Nanobody mutants against a NifU-type domain

A cysteine sat in a loop at the heart of this binding site, flanked by nonpolar side chains and surrounded more widely by arginines and lysines. It belonged to the target, a NIF system FeS cluster assembly NifU N-terminal domain-containing protein from Gammaproteobacteria. All structures and effects described here were computed, with each effect judged from a modelled interface rather than measured.

Target sequence: MGNNIATQHYSAQVEQYFRRPVLPMGRDIRGEAGSVRQGARICFAADVRNNCLRNVGFRALACPHIIAGCNRVAEQLEGAEVNALLAVAVQDLQAEFDIPIEKAGKLLIIHDALQACFADLQVNIATI

Starting nanobody: QVQLVESGGGLVQAGGSLRLSCAVSGRSIDDFAVGWFRQAPGKEREFVATILSIEDITLYADSVKGRFTISRDTAKNMVFLQMNSLKIEDTALYYCAVIGFLVVFDYVRVEDVDYWGQGTQVTVSS

A model of the two together, with the target as the first chain:
């Protein structure tokens, strides 16, 4: 008997991605979006090496569907070129995890956090 | 800024009950996930329970499931921990915490806490 993660049932695929351990994440770029009031708070971070993403990770305060989505996105982005931050198709997450339509807006918060990471890359060329 | 004040601790016999309160000031608890940690003598601080303002999600450490219940009252800006069937091993200093992130396990890690309260002592006697 697990925690009371709400009254919703979650698929085995969601459970698999939702329960992954929190790993150390990169320090070169980061992007945050959302809030508790918006239904999810999400922060992605990564290192950048030779125009590619390394140690892609995230932290979130969100429901299992969104946490699973974030883990899937981190998996997809690891090793990818930095422009992949702008190309993640969050609608693919909805289908992959059978995410209810009423949560589709929360998937946009994932997209916004990734866009913030890309914007942070632009700021980093100016050096802190 | 955000301040957390715990109350309701005390001495209780094993099998008894206590209700802890956490008064949050500075901002609405609707802006946060609030939870409880505890630290027994000689041990590291450990997660007890949290309630998210998202989808009625509550999480409990395995050691307290079925005995403890976390709840919130937005009008009072307070979070509560109802502790039933108390055991001697529940003896600890209990901390209210504002959770920054809750990611991958059925619990909250100490490093994911944004703000800590000062703590309230719970002592369970045999």
């Amino acid at each position: 008997m697990g925690n009371n993660i709400a009254t919703q049932h979650y698929s085995a695929q969601v459970e698999q991605y939702f329960r992954r351990p929190v790993l150390p994440m990169g320090r070169d770029i980061r992007g945050e979006a959302g809030s508790v009031r918006q239904g999810a708070r999400i922060c992605f971070a990564a290192d950048v090496r030779n125009n590619c993403l390394r140690n892609v990770g995230f932290r979130a305060l969100a429901c299992p569907h969104i946490i699973a989505g974030c883990n899937r996105v981190a998996e997809q982005l690891e090793g990818a070129e930095v422009n992949a931050l702008l190309a993640v198709a969050v609608q693919d997450l909805q289908a992959e995890f059978d995410i209810p339509i009423e949560k589709a807006g929360k998937l946009l918060i994932i997209h916004d956090a990734l866009q913030a990471c890309f914007a942070d890359l632009q700021v980093n060329i100016a050096t802190i | 800024q955000v301040q957390l004040v715990e109350s309701g601790g005390g001495l209780v016999q094993a099998g008894g009950s206590l209700r802890l309160s956490c008064a949050v000031s500075g901002r609405s608890i609707d802006d946060f996930a609030v939870g409880w940690f505890r630290q027994a003598p000689g041990k590291e601080r450990e997660f007890v329970a949290t309630i998210l303002s998202i989808e009625d999600i509550t999480l409990y450490a395995d050691s307290v499931k079925g005995r403890f219940t976390i709840s919130r009252d937005t009008a009072k800006n307070m979070v509560f921990l109802q502790m039933n069937s108390l055991k001697i091993e529940d003896t600890a200093l209990y901390y209210c915490a504002v959770i920054g992130f809750l990611v991958v396990f059925d619990y909250v890690r100490v490093e994911d806490v944004d703000y800590w309260g000062q703590g309230t002592q719970v002592t369970v006697s045999s």

Numbering ran sequentially along each chain, without an antibody numbering scheme. At the start, the binder's CDR2 lay against that cysteine, target C63, while CDR1 reached target R37 and CDR3 paired its backbone with target A60. The starting nanobody served as the first lead.

1. The first mutant combined F105L and D112R in CDR3. F105 had no steady contact, and D112 only grazed target R59. The result was a large predicted loss. The model could not place the mutant reliably, perhaps because an acid near target R59 had become a repelling positive charge. The current lead was unchanged.

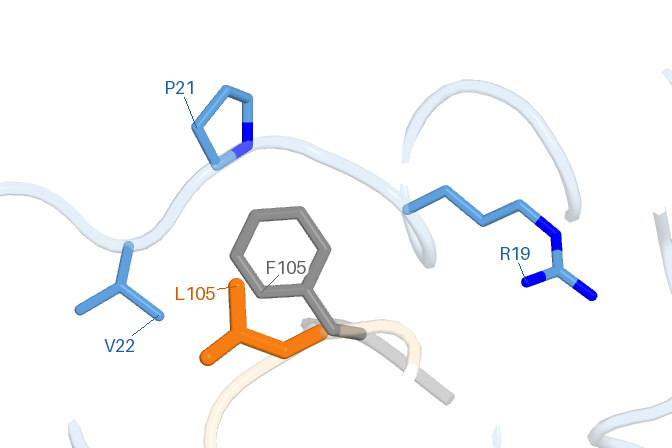
F105L near target R19, P21 and V22, with the old side chain gray, the new one orange and target residues blue. Dashes in these pictures mark polar contacts in a single prediction; the text goes by what most predictions agree on, which may be fewer bonds.

2. V104N and F105M changed neighbors in CDR3, where V104 rested on target P21 and V22 and F105 lacked a lasting partner. A predicted gain made this mutant the current lead. N104 hydrogen-bonded to target N71 and the backbone of target R20, while M105 packed against target F18, P64 and I67. The amide probably satisfied polar groups that valine could not, and flexible methionine may have entered a nonpolar patch that the rigid ring had missed.

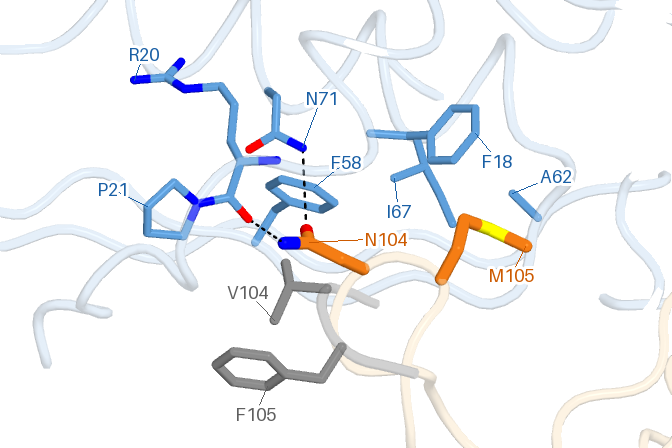
V104N and F105M with target F18, R20, I67 and N71, the old binder laid onto the new pose.

3. In CDR2, E55D was paired with T58K. E55 lay on target C63, hydrogen-bonded to target Y10 and formed a salt bridge with target K103; T58 shared a backbone hydrogen bond with target N4. A predicted loss followed, and neither mutation was kept. D55 retained the glutamate's partners and added target Q8, but K58 only brushed target N4 and I5. The missing backbone bond was a plausible cause, though the shorter acid may also have contributed.

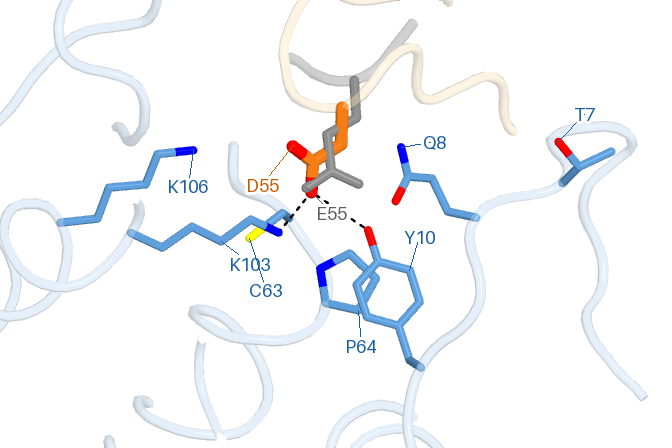
E55D among target Q8, Y10, C63 and K103.

4. E55Q and L59K altered the glutamate paired with target K103 and the CDR2 leucine resting on target N3. This mutant was dropped after a large predicted loss. No dependable pose emerged. Glutamine could not form the salt bridge and lysine added positive charge, so both changes may have suited this basic site poorly.

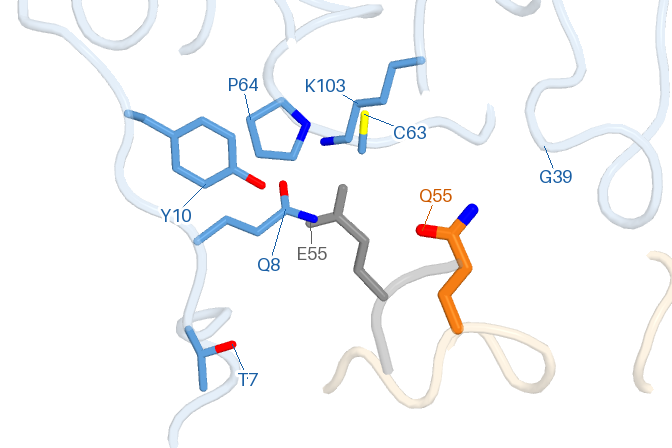
E55Q near target Y10, C63 and K103.

5. I54T and L59S put small hydroxyl side chains into CDR2. I54 had packed on target G39, A62 and C63, and L59 on target N3. The predicted loss was large, leaving the current lead in place. T54 kept target G39 and hydrogen-bonded to the backbone of target V36, but left A62 and C63. S59 found no steady partner, and backbone bonds to target N3 and N4 disappeared. The new hydrogen bond apparently did not repay these losses.

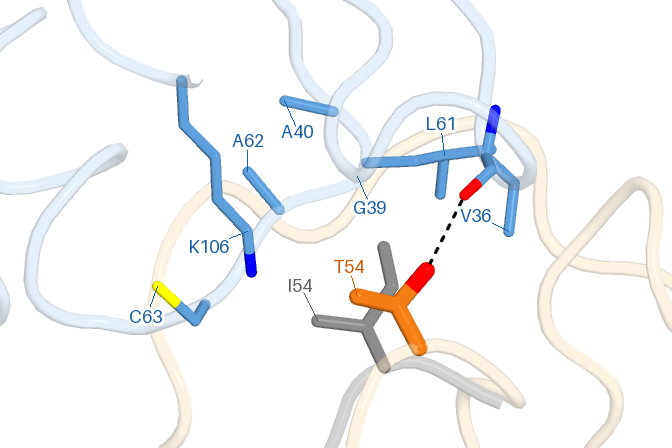
I54T beside target V36, G39, A62 and C63.

6. The next mutant carried S53N in CDR2 and F101G in CDR3. S53 scarcely reached target V36, whereas F101 spread across target E32, R41, I42, C43, R59 and A60. The pair gave a predicted gain and became the current lead. N53 and G101 made only glancing contact, but nearby residues found new partners: binder V103 and M105 hydrogen-bonded through their backbones to target N71 and F18, and binder D106 formed a salt bridge with target R19. Binder R109 also no longer crowded the like-charged target R59. Removing the ring may have let CDR3 settle better, so extensive contact need not have meant favorable contact.

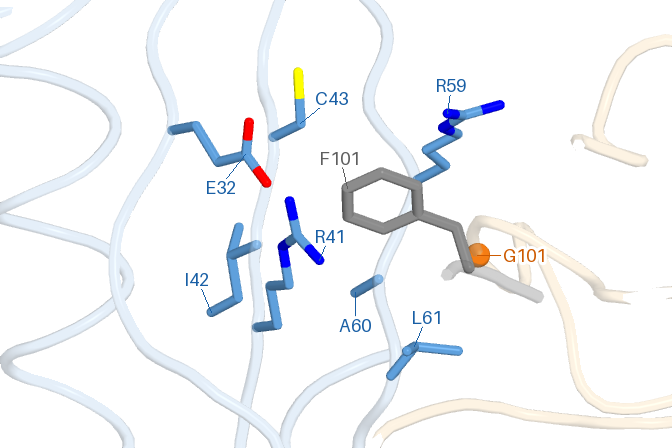
F101G with target E32, R41, C43, R59 and A60.

7. N53S restored the serine at a position barely in reach of target V36, and R109L replaced a CDR3 arginine lying on target V22. With a predicted gain, this mutant took over as the current lead. S53 stayed peripheral and L109 still packed on V22. Binder I57 gained target P64, V103 gained target F58, and Y107 hydrogen-bonded to the backbone of target V22, although binder D114 lost a salt bridge with target R59. Leucine plausibly made a better neighbor for valine while removing positive charge.

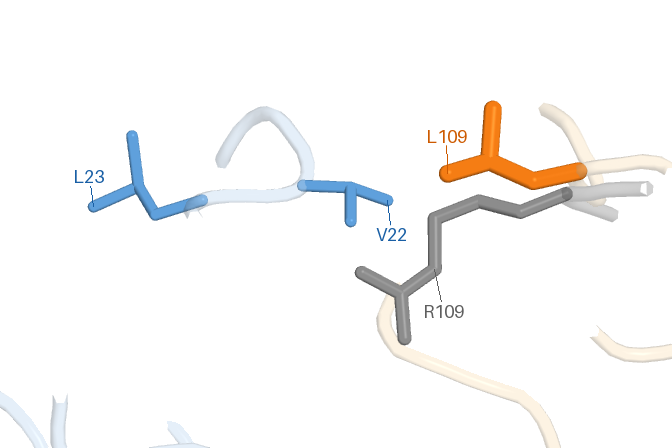
R109L beside target V22 and L23.

8. L102R and L109D introduced charges into CDR3, where L102 paired its backbone with target A60 and L109 covered target V22. A large predicted loss ruled the pair out. The binder's position became uncertain. Arginine close to target R59 and aspartate against a valine were both possible mismatches.

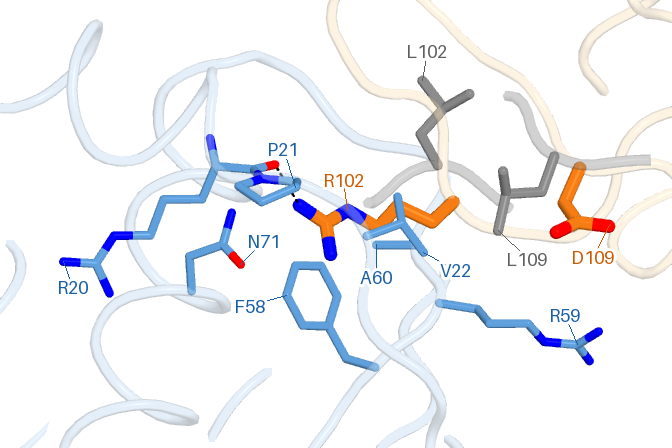
L102R and L109D near target V22, R59, A60 and N71.

9. D31N in CDR1 came with L59E in CDR2. D31 formed a salt bridge with target R37, while L59 by now had no steady contact. The predicted loss was large, and the current lead stood. No convincing complex was modelled. Neutralizing D31 probably cost its charge pairing, and an acid added elsewhere did not rescue the mutant.

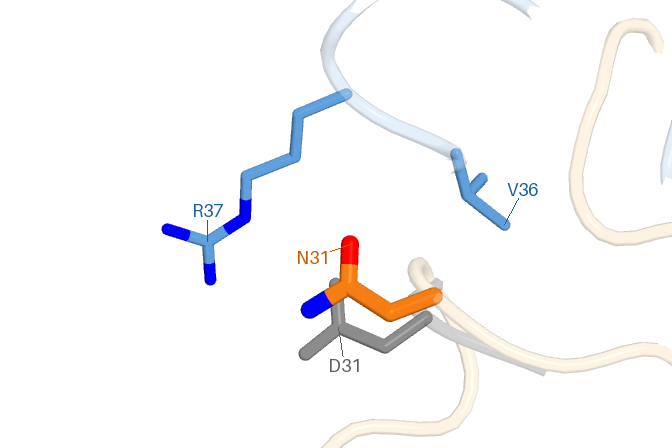
D31N near target V36 and R37, the mutant laid onto the earlier design's pose.

10. L102I and M105I placed isoleucines in CDR3. L102 was backbone-bonded to target A60; M105 packed on target I5, F18, P64 and I67 and shared a backbone bond with F18. The mutant was rejected with a large predicted loss. Those backbone bonds survived and I102 reached target I67, but I105 packed only on target F18 and R19. The shorter, branched side chain probably could not span methionine's patch.

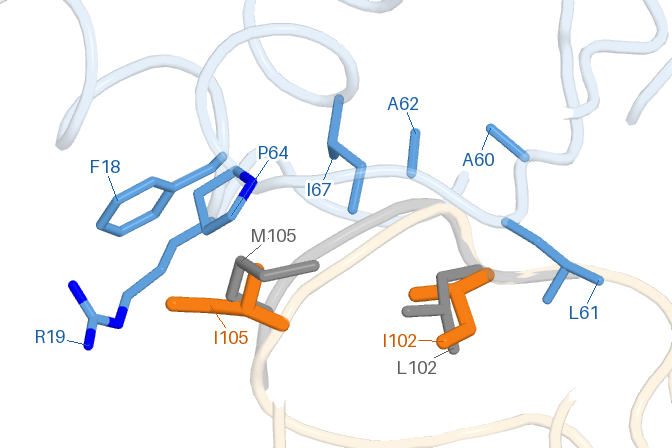
L102I and M105I with target F18, R19, A60, P64 and I67.

11. I57T and L102V shortened the CDR2 isoleucine lying on target C63 and P64 and the leucine bonded to target A60. The outcome was a large predicted loss, so neither was retained. T57 kept P64 but lost C63, while V102 held the backbone bond and touched target I67. Reduced cover over the cysteine may have mattered, as may branching next to the backbone at binder position 102.

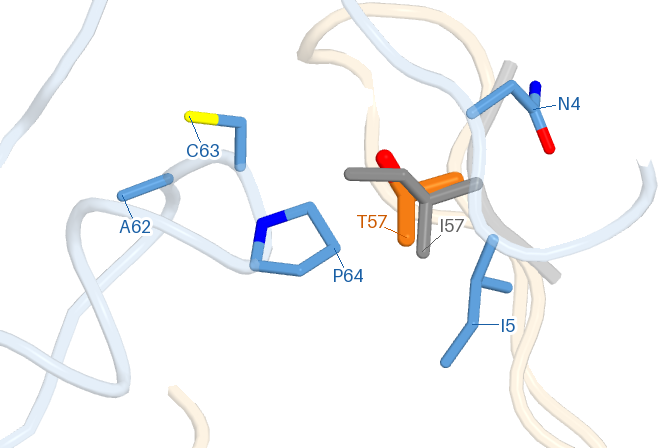
I57T next to target A62, C63 and P64.

12. D31E lengthened the acid paired with target R37, and Y107Q replaced a CDR3 tyrosine that packed on target V22 and hydrogen-bonded to its backbone. The current lead remained after a large predicted loss. E31 lost the salt bridge and merely skimmed target V36 and R41, and Q107 hardly met V22. Keeping the charge had not preserved the pairing, suggesting that length mattered, while glutamine lacked tyrosine's broad packing face.

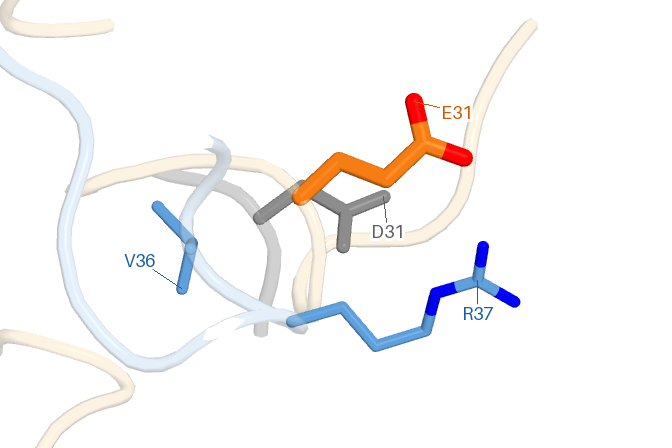
D31E beside target V36 and R37.

13. L102F and L109F enlarged the leucines at target A60 and V22, respectively. They produced a predicted loss and were set aside. Both phenylalanines kept the leucines' contacts, but binder V103 left target F58, and binder N104 and Y107 lost their hydrogen bonds to the target backbone. The extra bulk may have nudged CDR3 out of position.

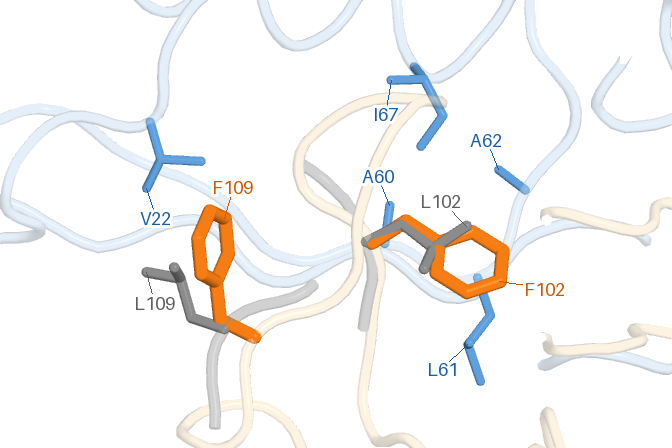
L102F and L109F with target V22, A60, L61 and I67.

14. D30R in CDR1 and D112R in CDR3 reversed two charges. D30 lay at the edge of target V36, and D112 now formed a salt bridge with target R59. A large predicted loss left the current lead unchanged. The pose was again unreliable, as in the earlier D112R mutant. Repulsion from R59 fitted both results, although this mutation was never tried alone.

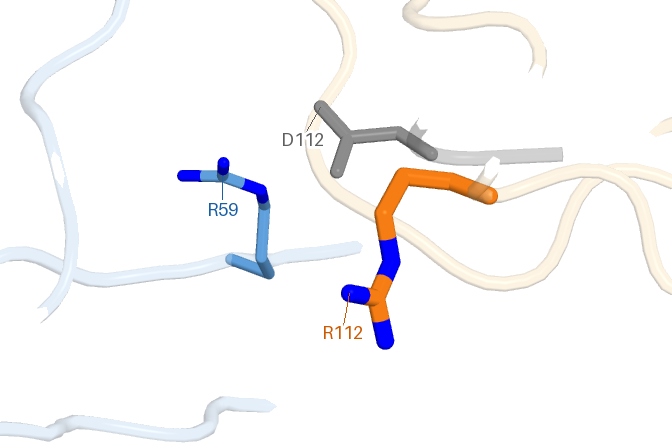
D112R near target R59.

15. I99V and N104Y both changed CDR3. I99 lightly touched target L61, while N104 packed on target R19 and hydrogen-bonded to the backbone of target R20. This pair was discarded with a large predicted loss. V99 stayed marginal, and Y104 both packed on and hydrogen-bonded to target R20, P21 and V22. However, binder V103 lost target V22 and N71, and binder I54 lost target C63. The large ring seemed to have gained its contacts at the expense of others.

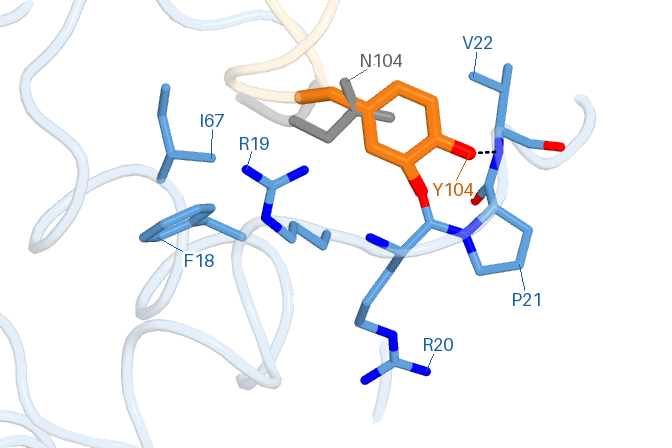
N104Y among target R19, R20, P21 and V22.

The best design overall was mutant 7, carrying F101G, V104N, F105M and R109L. It showed a large predicted gain over the start and a confidently modelled interface.

Final nanobody: QVQLVESGGGLVQAGGSLRLSCAVSGRSIDDFAVGWFRQAPGKEREFVATILSIEDITLYADSVKGRFTISRDTAKNMVFLQMNSLKIEDTALYYCAVIGGLVNMDYVLVEDVDYWGQGTQVTVSS

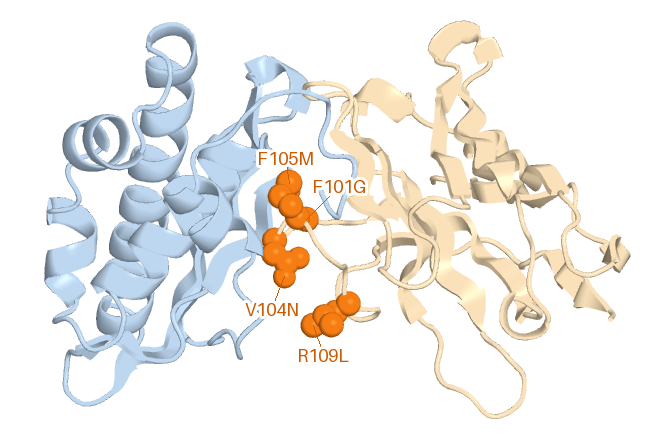
The whole final complex, with the target pale blue, the binder pale orange and side chains that differ from the start shown as orange spheres.

Because mutations came in pairs, preferences at single positions remained inferences. The predictions favored a CDR3 that fitted closely along the target backbone: glycine at binder position 101, leucine at 102 pairing with target A60, valine at 103 on target V22 and F58, and a compact amide at 104 bonding to target R20. They favored a long, flexible nonpolar side chain at 105 for target F18, P64 and I67, with binder Y107 and L109 covering target V22. In CDR2, they favored isoleucines at 54 and 57 around target C63, with T58 bonding to target N4.

Around that core, the predictions favored acids of suitable length: binder D31 for target R37, E55 for K103, D106 for R19 and D112 for R59. They argued against adding positive charge, shrinking the nonpolar CDR2 side chains to polar ones, and placing branched, charged or aromatic replacements at 102 or bulky rings at 104 and 109.